# Substitutions in a minibinder against a Neorickettsia BolA family protein

The surface covered on this target, a BolA family protein from Neorickettsia, spans a set of strands, the helices beside them and nearby loops. It mixes valines and leucines with serines, histidines and charged side chains. A 73-residue minibinder lies across it, using helices 1 and 3. All structures here are modeled, so read every effect on binding as a prediction rather than a measurement.

Target sequence: MPVEEKEITRLLLDAFPDVDPETDMHLVDTVGDKDHYLLKIRSTSFAGKSAVERHRLVVSALGEILKGRLHSISIETKVKS

Starting binder: RRERLREVMRVLEETAEEFDEEFKEKYGSPVFKGKSDEEIEEFMKKMEEPDRREFENFLNNYRFNEKRVRENQ

Co-folded model of the target and the binder:
Amino acid sequence: MPVEEKEITRLLLDAFPDVDPETDMHLVDTVGDKDHYLLKIRSTSFAGKSAVERHRLVVSALGEILKGRLHSISIETKVKS
Amino acid sequence: RRERLREVMRVLEETAEEFDEEFKEKYGSPVFKGKSDEEIEEFMKKMEEPDRREFENFLNNYRFNEKRVRENQ
Repeated sequence: MPVEEKEITRLLLDAFPDVDPETDMHLVDTVGDKDHYLLKIRSTSFAGKSAVERHRLVVSALGEILKGRLHSISIETKVKS
Repeated sequence: RRERLREVMRVLEETAEEFDEEFKEKYGSPVFKGKSDEEIEEFMKKMEEPDRREFENFLNNYRFNEKRVRENQ
């Protein structure tokens, strides 16, 4: 089931309200099918967390769409200062 | 197109290294680098459920994109 960029962005902004969608994230549909994405995101919420913990936070924010609708998202997290 | 796929693989390779570092601390061994598919599956059976689910999603994504790289060369 395709997932629109707007839906992914909404979920991330709800979970990470410090993120400016124009400067703190980059979301790309890597295949053109709305089912395989690359996400680069930076947030103050990632401070003090390991890379796996940061990855887990993003996966949790996306929730059920990763279980049934979205096949693939490649995630890069960085701490925003 | 090729540039974007390389960027995806770079991100996935970094993620793989991060899993191995953290799981080495938590479980006493890296889980991914240098492991056969059978070794990975056996390790996953020992993981706590949230870790297993998260790693499995990564692994499926890694294998999908690795295949894309191979097919576009």

Each mutant is made from, and compared with, the best design so far, which I call the reference.

## 1. N61->A

Binder N61, in helix 3, hydrogen bonds to target S72, S74 and the backbone of I73. Alanine is predicted to be helpful, and this mutant becomes the reference.

A61 hardly reaches those residues, but binder N57 now bonds to the target's I73 backbone and binder N60 meets target H71. Elsewhere, binder R68 loses its hydrogen bonds to target T30, and binder K26 approaches the like charge of target R56. The smaller side chain may let the helix settle against the strand well enough to outweigh those costs.

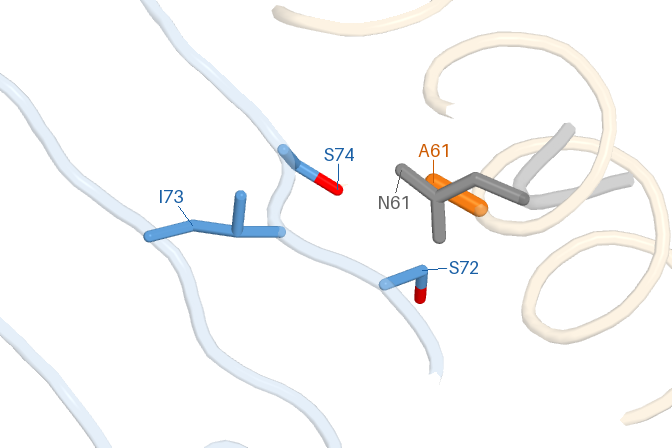
N61->A beside target S72, I73 and S74, with the old side chain in gray, the new one in orange and target residues in blue. Throughout, dashed lines are the polar contacts of just the one model drawn; the text follows the consensus of the predictions, so the two can differ.

## 2. E22->L

In helix 1, binder E22 hydrogen bonds to target S50 and rests against V52. Predicted affinity decreases with leucine, so E22 stays.

L22 still touches target V52 but cannot bond to the serine, which probably explains the loss. Binder N60 also slips off target H71.

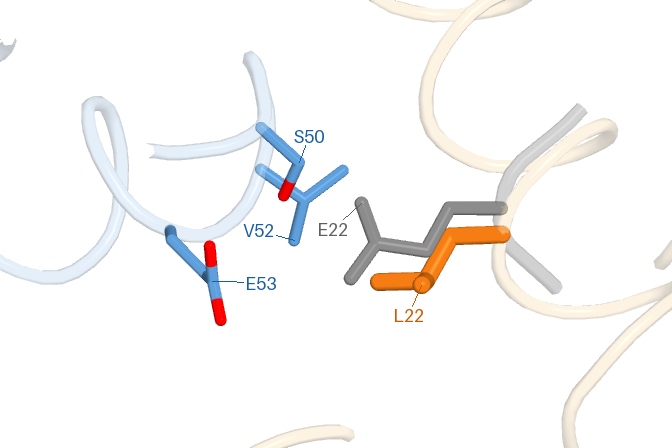
E22->L with target S50, V52 and E53.

## 3. E18->A

Binder E18, one turn earlier, lies against target A51. The substitution is predicted to be harmless but brings no gain, and the reference stands.

A18 only grazes target A51 and V52, and binder N60 again leaves target H71. Neither lost contact seems to matter much.

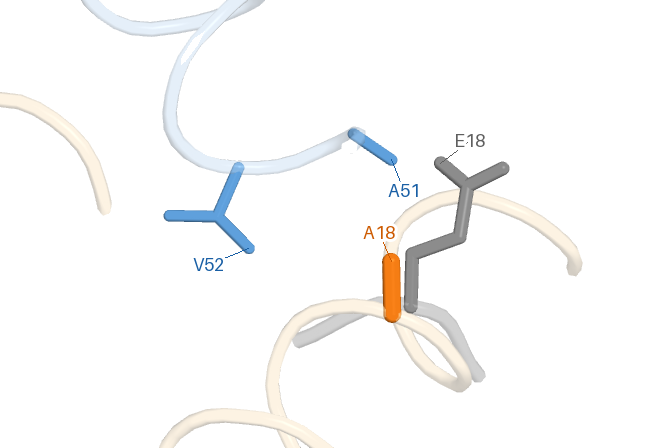
E18->A with target A51 and V52.

## 4. E7->D

Binder E7, in helix 1, touches target L38 and K40 and forms a salt bridge with the lysine. Predicted affinity is about the same with aspartate, so E7 is retained.

D7 keeps the salt bridge while giving up the packing, suggesting that the longer side chain adds little.

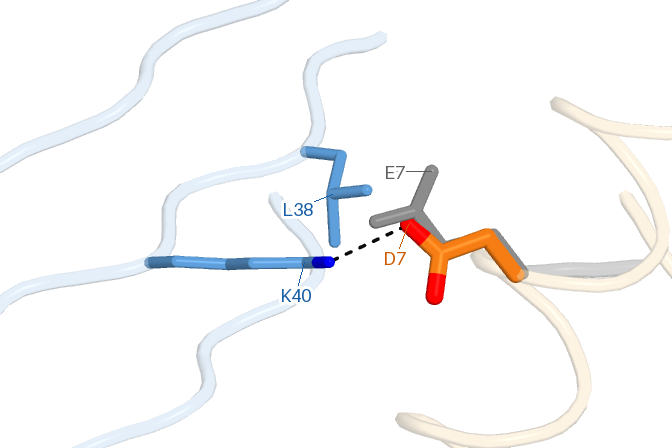
E7->D with target L38 and K40.

## 5. E54->A

From helix 3, binder E54 leans on target R56, forms a salt bridge with it and hydrogen bonds to its backbone. Alanine gives a large predicted gain and is carried forward.

A54 keeps only the packing against target R56, so the contacts alone do not explain the gain. Perhaps fitting a glutamate here and stripping away its water costs more than its polar bonds repay.

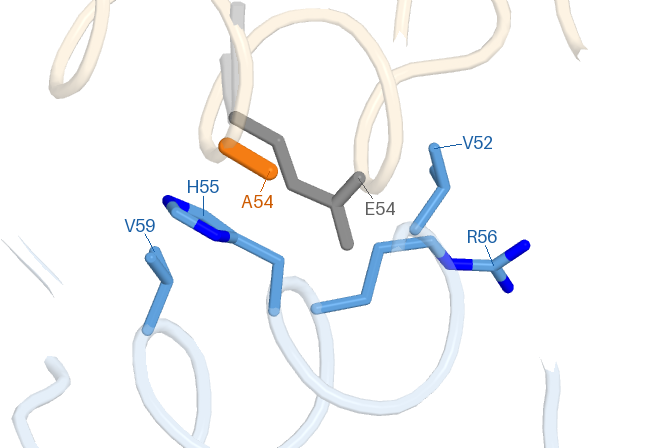
E54->A with target V52, H55, R56 and V59.

## 6. R4->L

Near the start of helix 1, binder R4 lies across target V28 and T30. The calculation has no real preference between arginine and leucine, and R4 remains.

L4 covers the same residues, so this spot probably uses the arginine's carbon chain more than its charge.

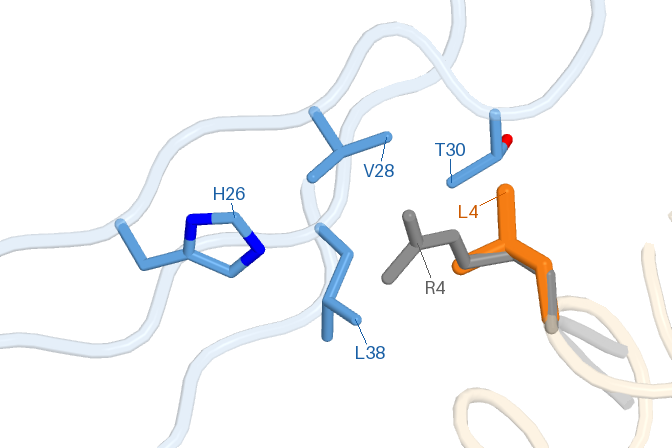
R4->L with target H26, V28, T30 and L38.

## 7. F19->L

Binder F19, in helix 1, presses against target V52. The leucine mutant is expected to be a weaker binder and is set aside.

L19 still reaches target V52, and binder F23 now touches it too. The aromatic ring may fill the space better or brace the binder's own helices, though no lost contact accounts for the result.

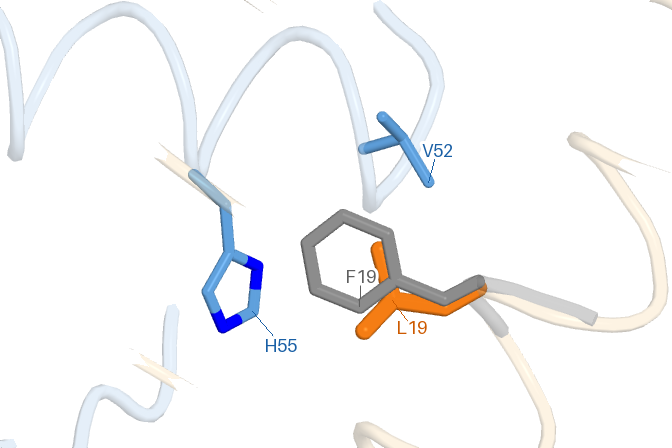
F19->L with target V52 and H55.

## 8. F64->Y

Binder F64, in helix 3, sits against target V31 and H36. Tyrosine is predicted to be harmless, with no advantage that would change the reference.

Y64 keeps target H36 but loses V31. An aromatic ring beside the histidine may be enough.

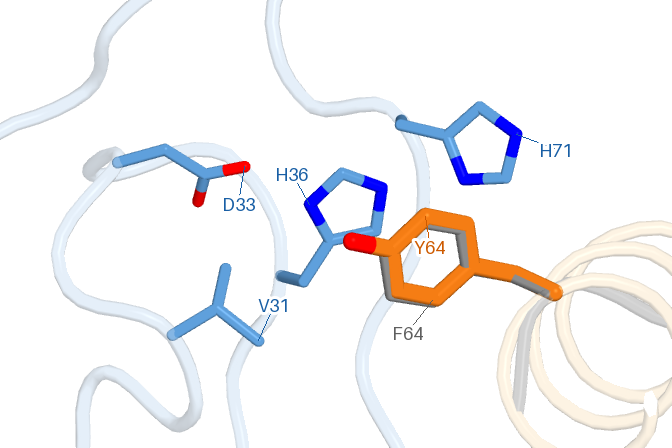
F64->Y with target V31, D33, H36 and H71.

## 9. R68->L

A turn further on, binder R68 contacts V31 in a target loop. Leucine leaves predicted affinity essentially unchanged and is not adopted.

L68 scarcely reaches that valine. As with the previous mutant, reduced contact with target V31 appears to cost little.

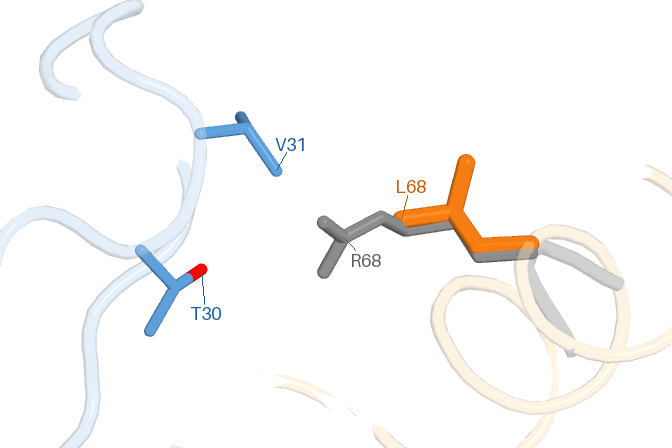
R68->L with target T30 and V31.

## 10. V11->N

Binder V11, in helix 1, nestles against L38 and E76 on the target's strands. Asparagine is disfavored by the calculation, and valine stays.

N11 hydrogen bonds to target S74 and the I75 backbone and still touches E76, but loses L38. Packing also disappears between binder R4 and target T30, and between binder E7 and target L38 and K40. The new bonds apparently cannot compensate for a less snug helix.

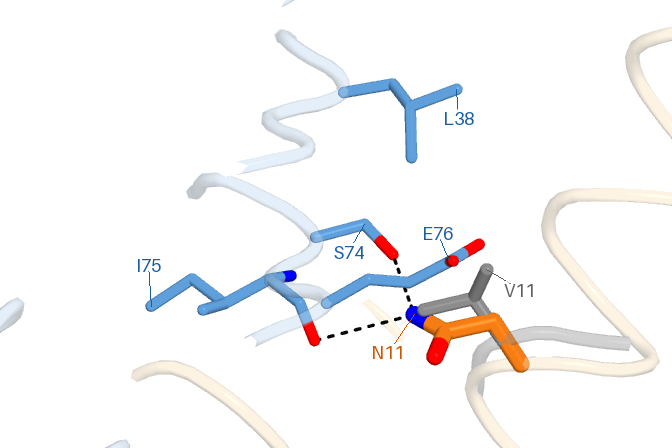
V11->N with target L38, S74, I75 and E76.

## 11. R53->L

Binder R53, in helix 3, holds its positive charge near target K67. Leucine brings neither a predicted gain nor a loss, so the reference holds.

L53 removes the like-charge pairing but only brushes target V59 and K67. Any repulsion was probably mild, perhaps screened by water.

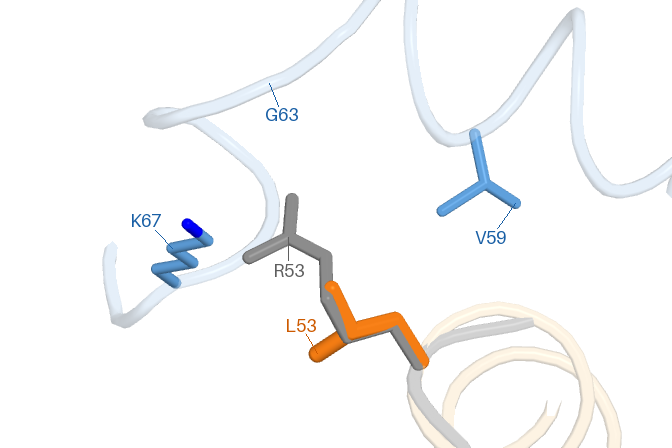
R53->L with target V59, G63 and K67.

## 12. V11->F

This substitution puts an aromatic ring where binder V11 meets target L38 and E76. Predicted affinity decreases sharply, and the mutant is dropped.

F11 lies against target I75 and E76, away from L38. Binder R4 and E7 lose the same packing as with asparagine, although binder N57 gains contact with target V59. Together, the two mutants suggest that position 11 needs to be both compact and nonpolar.

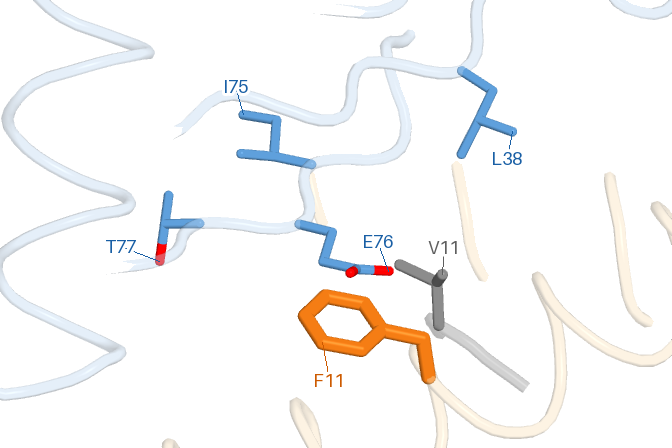
V11->F with target L38, I75, E76 and T77.

## 13. P50->Q

Early in helix 3, binder P50 touches target R56. The glutamine mutant is expected to bind about equally well, and proline is kept.

Q50 makes only glancing contact with the arginine, so this packing seems dispensable.

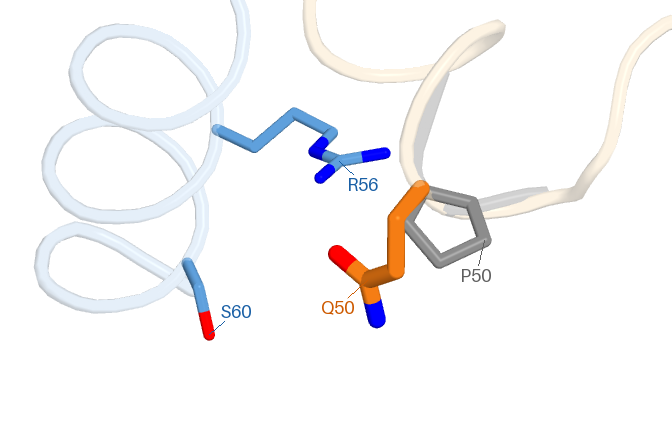
P50->Q with target R56 and S60.

## 14. R1->S

Binder R1, in the N-terminal loop, has no lasting contact with the target. Predicted affinity increases with serine, making this the new reference.

S1 has no stable partner on the target either, so contacts do not explain the gain. One possibility is that serine stabilizes the start of helix 1, where it can act as a cap and where positive charge is generally unfavorable.

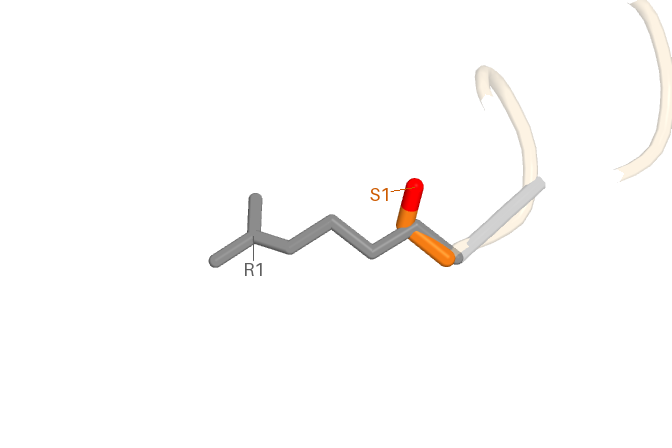
R1->S, with no target residue near enough to be drawn.

## 15. R53->K

Binder R53 still sits near the positively charged target K67. Lysine is predicted to be harmless but no better, so arginine remains.

K53 preserves the like-charge pairing. Since arginine, lysine and leucine fare alike, this position seems to contribute little.

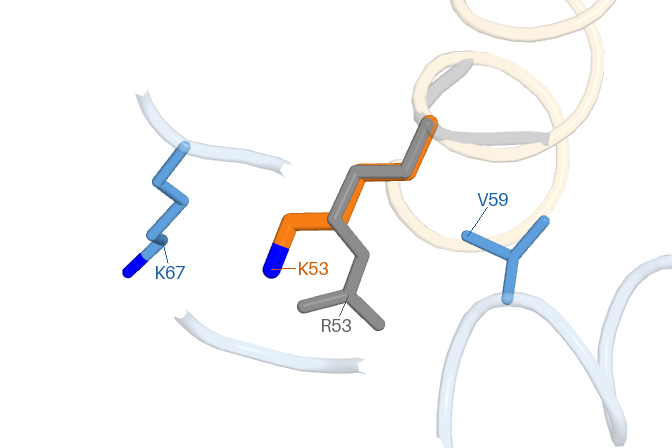
R53->K with target V59 and K67.

## 16. N60->M

In the current reference, binder N60 of helix 3 only skims target H71 and S72. Methionine is neither favored nor disfavored by the calculation and is not carried forward.

M60 settles against target H71, and binder F19 gains contact with target H55. The added packing may be too slight to offset restraining a flexible side chain.

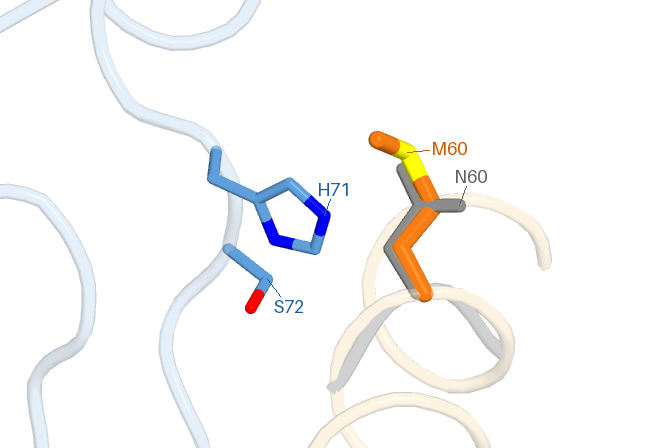
N60->M with target H71 and S72.

## The final design and what this target wants

The best design is R1->S + E54->A + N61->A, which is expected to be a much stronger binder than the start. Its interface is modeled with confidence.

Final binder: SRERLREVMRVLEETAEEFDEEFKEKYGSPVFKGKSDEEIEEFMKKMEEPDRRAFENFLNAYRFNEKRVRENQ

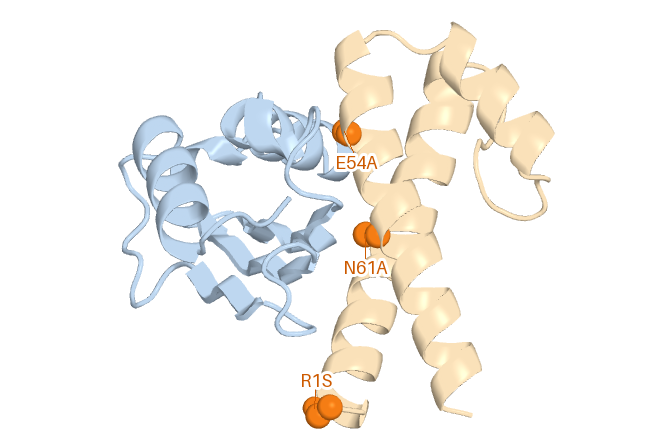
The whole final complex, with the target in pale blue, the binder in pale orange and the side chains that differ from the start as orange spheres.

On binder helix 1, the predictions favor a compact, nonpolar valine at 11 against target L38, phenylalanine at 19 against target V52, and a glutamate at 22 that can hydrogen bond to target S50. Either acidic residue at binder position 7 can pair with target K40.

On helix 3, they favor alanine at 54, facing target R56, and at 61, facing the target strand from S72 to S74, even at the price of a salt bridge and hydrogen bonds. In the final model, polar contacts from this helix come from binder D51, paired with target R56, and binder N57, bonded to the target's I73 backbone. Either aromatic residue tried at binder position 64 serves against target H36. Serine is preferred to arginine at the binder's N-terminus, while its positions 4, 18, 50, 53, 60 and 68 tolerate the substitutions tried.

The predictions argue against a polar or bulky residue at binder position 11, leucine at 19 or 22, and restoring the larger polar side chains at 54 and 61 merely for the bonds they make.